Side chain swaps in a nanobody against a Streptomyces transcriptional regulator

The target is a transcriptional regulator from Streptomyces, possibly a single domain of it: MADNWFGYPAQKHRIHLSQAYTLLGDTTSARAEQEAALALTDAPSVMSRALLALDHAQCQHIDKDPQTAADTATTTWHQLPKGYQNGLVRTRAETLRDALTGRPRDQLTEALST

The starting nanobody, numbered sequentially along its chain as the target is: QVQLVEYGGGSVQAGGYLRLSCVASGSNPILYPMGWYRQAPGKERELVASITIFGGTNYADSVKGRFTISRDNAKNTVYLQMNSLKPEDTAVYYCAAEDFIIPGKEYWGQGTQVTVSS

Predicted complex (target, then binder):
Amino acid sequence: MADNWFGYPAQKHRIHLSQAYTLLGDTTSARAEQEAALALTDAPSVMSRALLALDHAQCQHIDKDPQTAADTATTTWHQLPKGYQNGLVRTRAETLRDALTGRPRDQLTEALST
Amino acid sequence: QVQLVEYGGGSVQAGGYLRLSCVASGSNPILYPMGWYRQAPGKERELVASITIFGGTNYADSVKGRFTISRDNAKNTVYLQMNSLKPEDTAVYYCAAEDFIIPGKEYWGQGTQVTVSS
Repeated sequence: MADNWFGYPAQKHRIHLSQAYTLLGDTTSARAEQEAALALTDAPSVMSRALLALDHAQCQHIDKDPQTAADTATTTWHQLPKGYQNGLVRTRAETLRDALTGRPRDQLTEALST
Repeated sequence: QVQLVEYGGGSVQAGGYLRLSCVASGSNPILYPMGWYRQAPGKERELVASITIFGGTNYADSVKGRFTISRDNAKNTVYLQMNSLKPEDTAVYYCAAEDFIIPGKEYWGQGTQVTVSS
């Protein structure tokens, strides 16, 4: 309900910061922005929730937990309605897949081949 | 569909400790925020502790500093470490979960009894 009074939703801002910190490899700040997005009064959209979950997966990979990263990303993909399995969500999942190796990579590759 | 089963309840003396476990099965719970609730006889069910998929935690004021929630994604398990137990902590403790991607449906365990005697 309480959006940024200047017409830019506070949640959209937090989602952008989550991605920025994730790309910088600052997983501590990225997680803080992911939590901040959850604390806002308006429920995040399905797309926003998927993007936050994929940033979280990337953070898990950066923090040296590639199997958990693959599990997070695969679960996100499978829980999404089919109409959402495209665009930016697909691109982020593919970025993580390309950074993974071994079984975690194989798992995410299989999930994305739908 | 996730199924939740609580373990670790029992009877202890005041000042004691217990560790509850909630094991999730069915769907992978990695994207489920989870929490512990309790209900004492004649009282409403209340949130005790919760943990987000990102690891953030929240606690009821009555348990802050005494209880710790944690999760182990590899074991699909959420824990509640309960220290410095008081008779007022006596209740049935329930594990609960909700889907992060498509929220709205809540999943509950059957509960485990915790009894703290003087």

All structures and outcomes here are computed predictions, and none has been checked by experiment.

The first variant combines Asp99→Asn and Ile101→Leu in the nanobody's CDR3 loop, and it outperforms the starting design in silico. Asp99 only grazes the target's Gln79, whereas the neutral amide of Asn hydrogen bonds to it. Leu101 keeps isoleucine's contacts with the target's Arg49 and Gln79 and adds Ala50 and Leu80, perhaps because its branch sits farther from the backbone. The binder's Ile102 loses contact with the target's Val46. Either swap could account for the gain, and both carry forward in the running best.

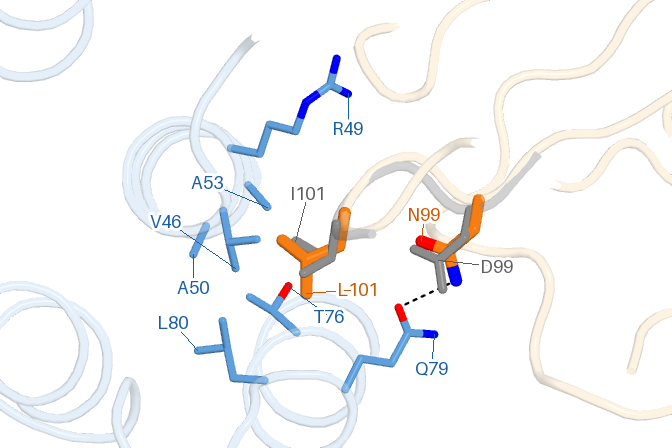
Ile101→Leu and Asp99→Asn near the target's Arg49, Ala50, Gln79 and Leu80, with old side chains gray, new ones orange and target residues blue. In every panel, a dashed line is a polar contact in that particular model; the text counts only contacts that most of the models share.

Gly56→His, in CDR2, underperforms the running best. The backbone hydrogen bond to the target's Glu35 survives, the new ring rests against that glutamate, and the binder's Ile102 gains a contact with the target's Pro81. These additions don't explain the decline. Possibly the loop prefers a backbone shape that comes most easily to glycine.

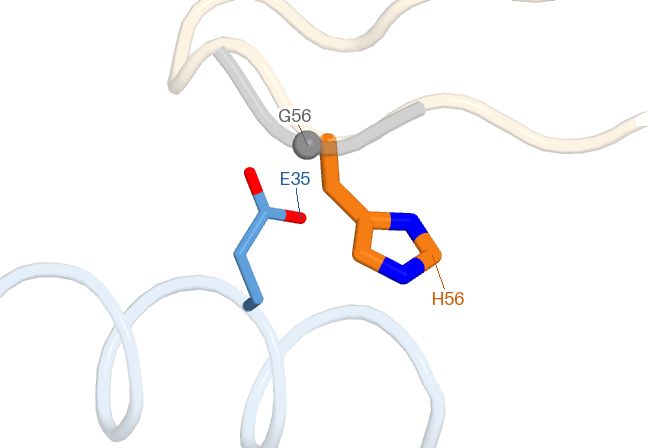
The binder's Gly56→His beside the target's Glu35.

With Thr52→Arg, also in CDR2, the design underperforms by a wide margin. Threonine hydrogen bonds to the target's Glu35 and lies against both it and Leu38. Arginine forms a salt bridge with Glu35 but gives up Leu38. Pairing opposite charges looks attractive, yet such a long side chain is probably too much for this spot.

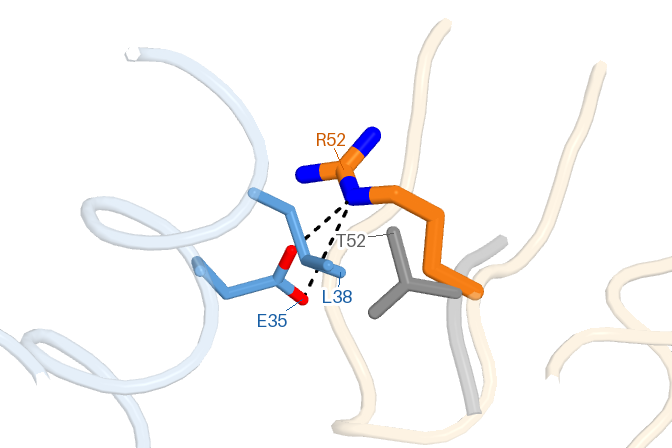
Thr52→Arg with the target's Glu35 and Leu38.

In CDR1, Leu31→Phe underperforms in silico. Leucine sits against the target's Thr75 and Thr76, and the larger ring extends that reach to Ala53, Thr72 and Gln79. The binder's Asn28 also gains a hydrogen bond to Thr75. However, its Ile30 comes away from the target's Asp71, Thr72 and Thr75, which suggests that the ring makes room for itself at its neighbor's expense.

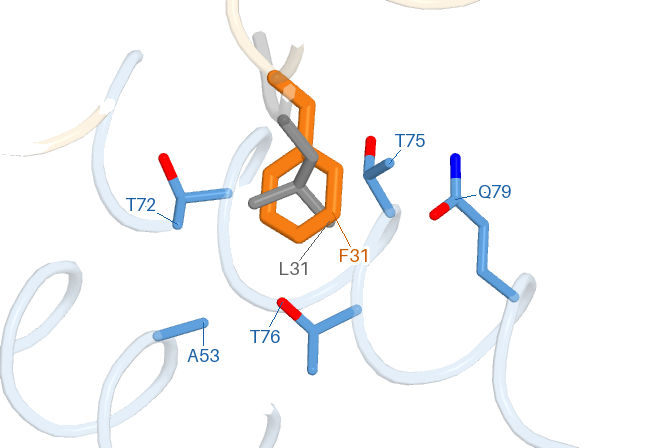
Leu31→Phe among the target's Ala53, Thr72, Thr75, Thr76 and Gln79.

Pairing Ile30→Asn in CDR1 with Phe100→Tyr in CDR3 gives a variant that underperforms the running best. Where isoleucine lies against the target's Asp71, Thr72 and Thr75, the polar asparagine only brushes Thr68, Asp71 and Thr72. Tyrosine keeps phenylalanine's contacts with the target's Leu38 and Arg49, including the hydrogen bond from its own backbone, and adds a bond to the backbone of Arg49. Elsewhere, the binder's Asn28 settles against Thr75, while Asn99 loses its bond to Gln79. The loosened CDR1 is a plausible cost, but the two swaps can't be judged separately.

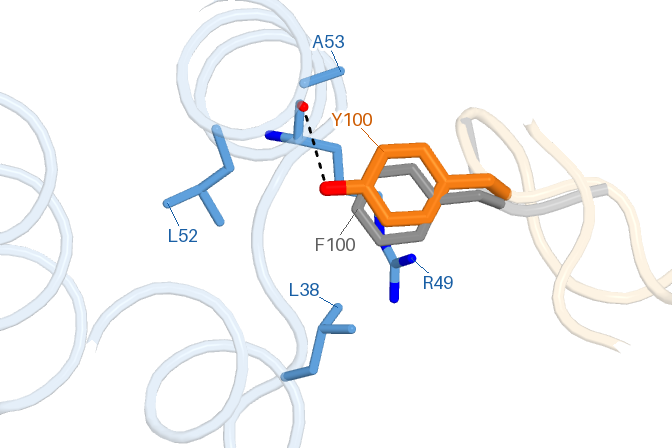
Phe100→Tyr with the target's Leu38, Arg49, Leu52 and Ala53.

Thr52→His and Phe54→Leu, made together in CDR2, underperform severely. In the running best, Thr52 bonds to the target's Glu35, and Phe54 nestles among its Gln34, Glu35, Leu38, Leu52 and His56. The variant has no reliably predicted binding position, so there are no new contacts to compare, and this result alone can't say which swap is responsible.

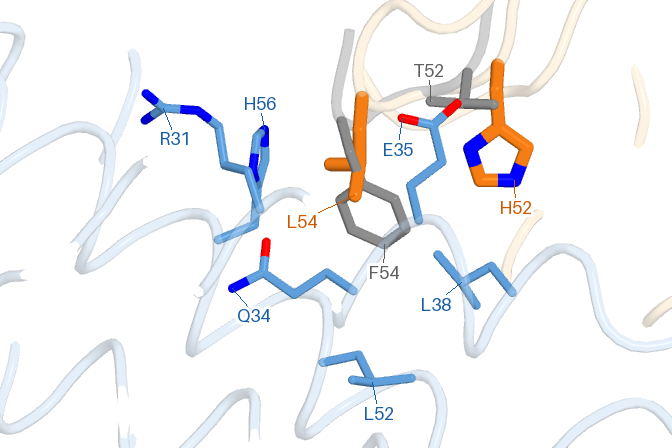
Phe54→Leu and Thr52→His near the target's Gln34, Glu35, Leu38, Leu52 and His56.

Phe100→Arg also underperforms badly, leaving the nanobody's placement uncertain. The swap removes a ring that lies against the target's Leu38 and Arg49. A positive charge would be a poor neighbor for both, since one is hydrophobic and the other is positive itself.

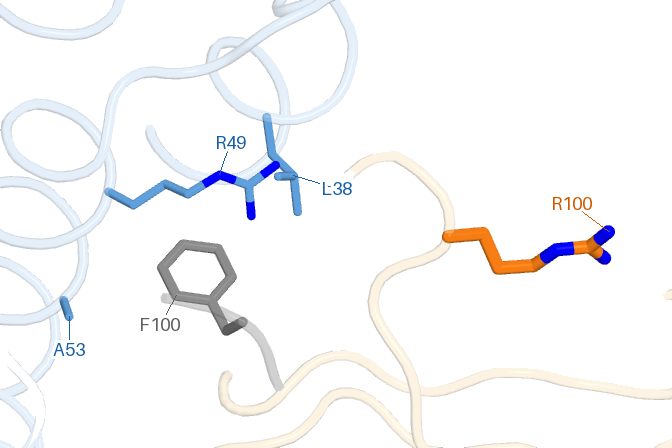
Phe100→Arg laid onto the earlier design's pose, with the target's Leu38, Arg49 and Ala53.

On its own, Phe54→Leu heavily underperforms the running best, again with no dependable model of the complex. This swap is therefore enough to cause a drop like the one seen with Thr52→His alongside it. Leucine is still hydrophobic, so the patch running from the target's Gln34 and Leu38 to Leu52 and His56 seems to need the size and flat face of a ring.

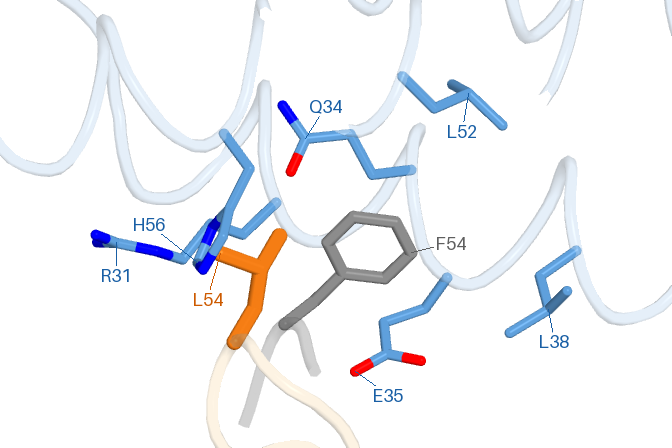
Phe54→Leu laid onto the earlier design's pose, near the target's Gln34, Leu38, Leu52 and His56.

The next variant, Asn28→Tyr in CDR1 with Ile53→Tyr in CDR2, underperforms by a large margin. Asn28 only skims the target's Asp71 and Thr75, and Ile53 hydrogen bonds through its backbone to the target's His56. Tyrosine could in principle keep a backbone bond, so crowding is one possibility, but the predicted complex is too uncertain to implicate either ring.

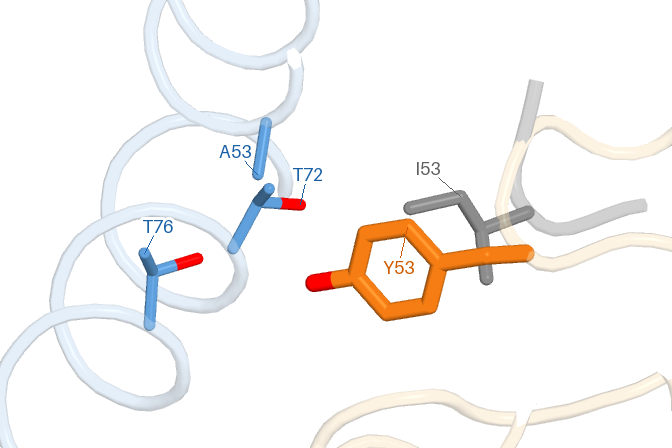
Ile53→Tyr with the target's Ala53, Thr72 and Thr76.

Combining Asn28→Leu with Phe54→Ile makes the design underperform sharply, and no trustworthy binding position emerges. The binder's Asn28 has little contact to lose, while Phe54 spans the patch around the target's Leu38 and Leu52. Given the leucine result at position 54, the missing ring is the likelier cause, though it isn't isolated here.

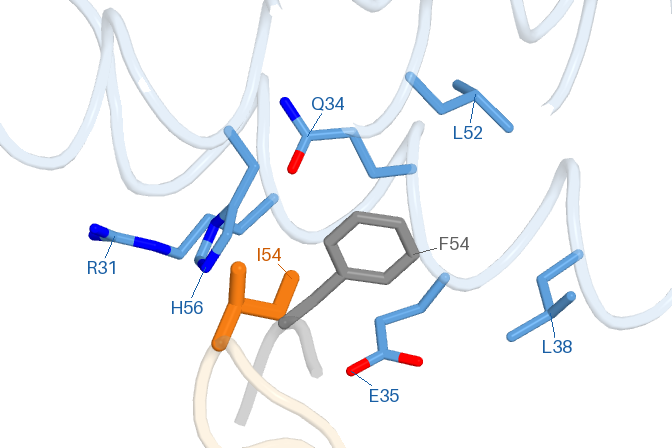
Phe54→Ile laid onto the earlier design's pose, near the target's Gln34, Leu38, Leu52 and His56.

Gly56→Arg together with Leu101→Val underperforms in silico. Like histidine before it, the binder's Arg56 keeps the backbone bond to the target's Glu35 and leans on that residue, with no salt bridge appearing. The shorter valine holds on to the target's Gln79 and Leu80 but no longer reaches Arg49 or Ala50, although the binder's Phe100 picks up Ala53. Losing the glycine, shortening position 101, or both could be the cost.

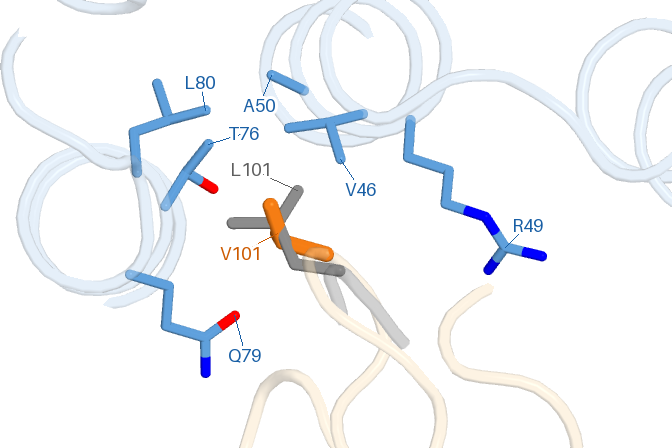
Leu101→Val near the target's Arg49, Ala50, Gln79 and Leu80.

Thr52→Ser performs on a par with the running best, which keeps its threonine. Serine preserves the hydrogen bond to the target's Glu35 while losing the snug contacts with Glu35 and Leu38. A small side chain with a hydroxyl thus seems sufficient. It also suggests that arginine's trouble here came from its bulk or charge more than from losing Leu38.

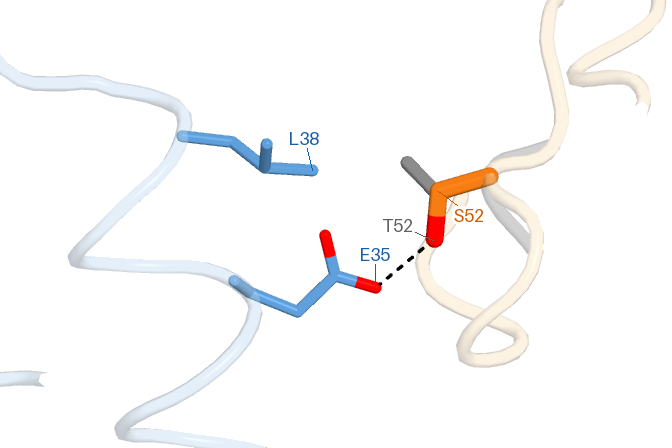
Thr52→Ser with the target's Glu35 and Leu38.

Back in CDR3, Ile102→Phe outperforms the running best and carries forward. Isoleucine makes only glancing contact with the target's Gln79, while phenylalanine lies against both Gln79 and Val46. The longer, broader side chain appears to bridge a gap, covering the hydrophobic valine that this position lost in the first variant.

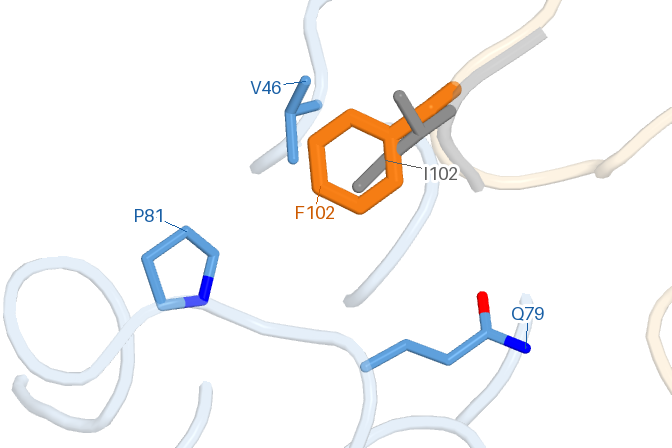
Ile102→Phe with the target's Val46, Gln79 and Pro81.

A variant carrying Phe54→Asp and Gly55→Ser in CDR2 underperforms the new running best drastically and can't be placed on the target with confidence. Aspartate would put a short, negative side chain beside the target's hydrophobic Leu38 and Leu52 and its negative Glu35. Gly55 hardly meets Glu35, but could matter to the loop's shape. The result fits a need for the ring at 54, with serine's share unknown.

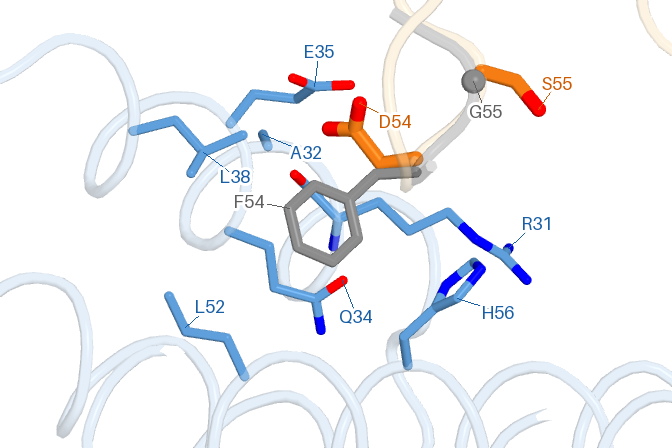
Phe54→Asp and Gly55→Ser laid onto the earlier design's pose, near the target's Glu35, Leu38, Leu52 and His56.

With Phe100→Trp, the nanobody underperforms in silico. Tryptophan retains phenylalanine's contacts with the target's Leu38 and Arg49 and its backbone hydrogen bond. It also reaches the target's Leu52 and bonds to the backbone of Arg49. Nothing in those contacts explains the decline, though the double ring may be an awkward fit.

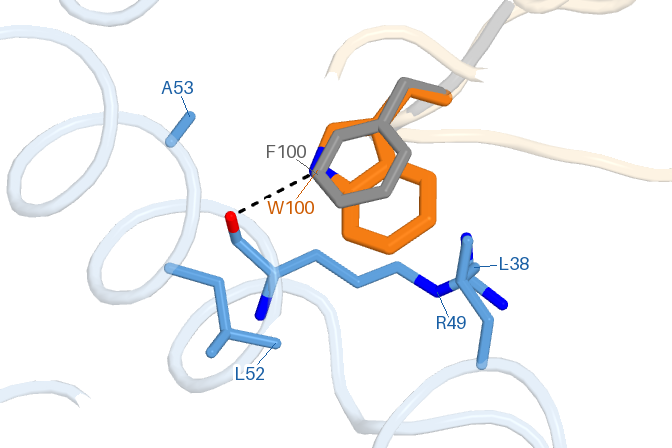
Phe100→Trp with the target's Leu38, Arg49, Leu52 and Ala53.

Asn28→Pro in CDR1 and Glu106→Pro in CDR3 together roughly match the running best, and neither is kept. Pro28 rests on the target's Thr75, which asparagine only grazes, and position 106 has no lasting contact with the target in either form. Proline restricts the backbone, so the result suggests that these peripheral positions can accept some stiffening.

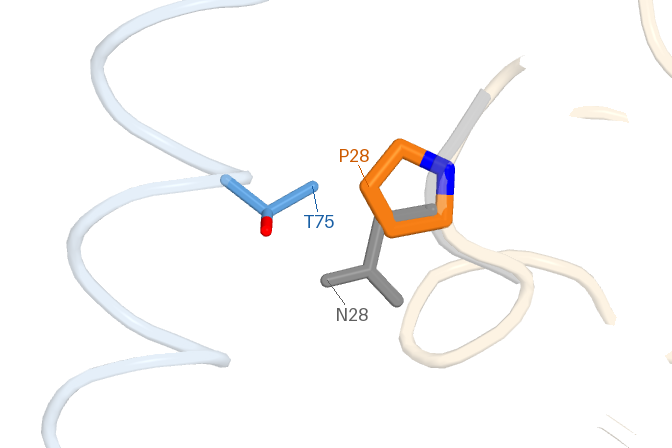
Asn28→Pro beside the target's Thr75.

Phe100→Leu underperforms the running best. Leucine keeps the contact with the target's Leu38 and the backbone hydrogen bond to Arg49, but it no longer lies against that arginine. The binder's Ile53 gains a contact with the target's His56. A flat ring probably covers Arg49 better than a branched chain does, and the tryptophan result indicates that the ring's size matters too.

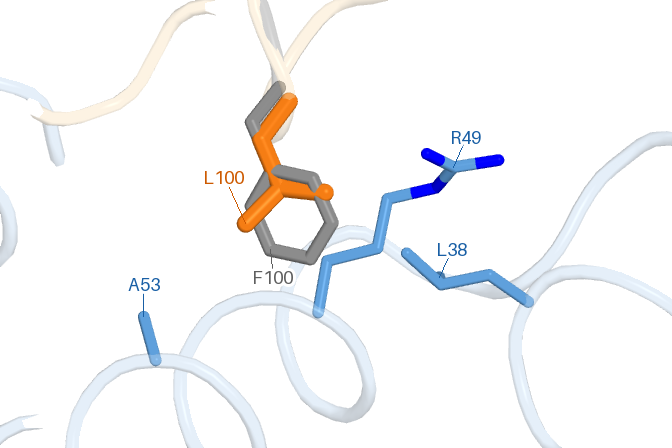
Phe100→Leu with the target's Leu38, Arg49 and Ala53.

Swapping Pro103→Tyr in CDR3 yields a design that underperforms in silico. Both side chains sit against the target's Arg49, so the contacts offer no explanation. Proline's rigidity may help hold the preceding stretch of the loop in shape.

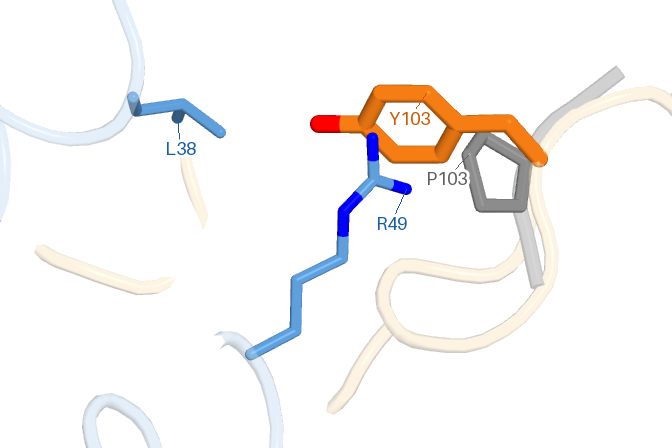
Pro103→Tyr with the target's Leu38 and Arg49.

The best design overall carries Asp99→Asn, Ile101→Leu and Ile102→Phe, all in CDR3. It outperforms the starting nanobody in silico, and its interface is predicted with confidence.

Its sequence is: QVQLVEYGGGSVQAGGYLRLSCVASGSNPILYPMGWYRQAPGKERELVASITIFGGTNYADSVKGRFTISRDNAKNTVYLQMNSLKPEDTAVYYCAAENFLFPGKEYWGQGTQVTVSS

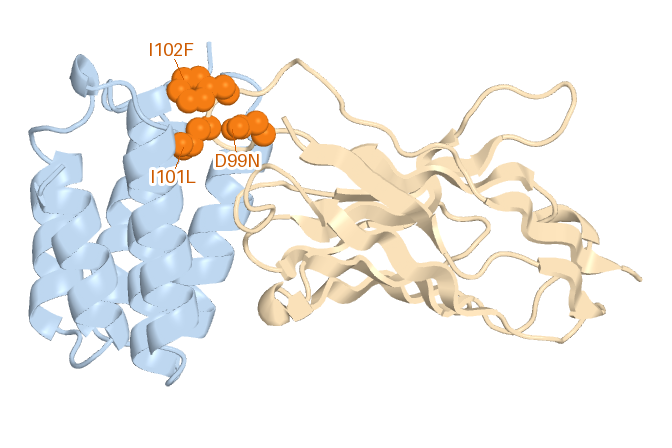
The final complex, with the target pale blue, the binder pale orange and the side chains that differ from the start as orange spheres.

On this largely helical surface, the predictions favor a binder built around Phe54 and Phe100. Phe54 fills the patch formed by the target's Gln34, Glu35, Leu38, Leu52 and His56, and every variant without it loses its reliable placement. Phe100 covers the target's Leu38 and Arg49, where tryptophan and leucine do worse and arginine far worse. Near the target's Glu35, the models prefer a small hydroxyl side chain, Thr or Ser, at binder position 52 and glycine at 56. Backbone hydrogen bonds from binder positions 53, 56 and 100 tie the loops to the target's His56, Glu35 and Arg49, respectively.

In the rest of CDR3, the predictions favor Asn99 bonding to the target's Gln79 together with Leu101 reaching from Arg49 and Ala50 to Leu80, a combination supported only as a pair. They also favor an aromatic Phe102 over the target's Val46 and Gln79, and Pro103 against Arg49. In CDR1, the medium-sized hydrophobic Ile30 and Leu31 suit the threonine-rich helix from the target's Asp71 to Thr76. The changes to avoid, by these predictions, are giving up either central phenylalanine, putting arginine at 52 or 100, and adding bulk at 31, 56 or 103, even when the larger side chain offers extra contacts.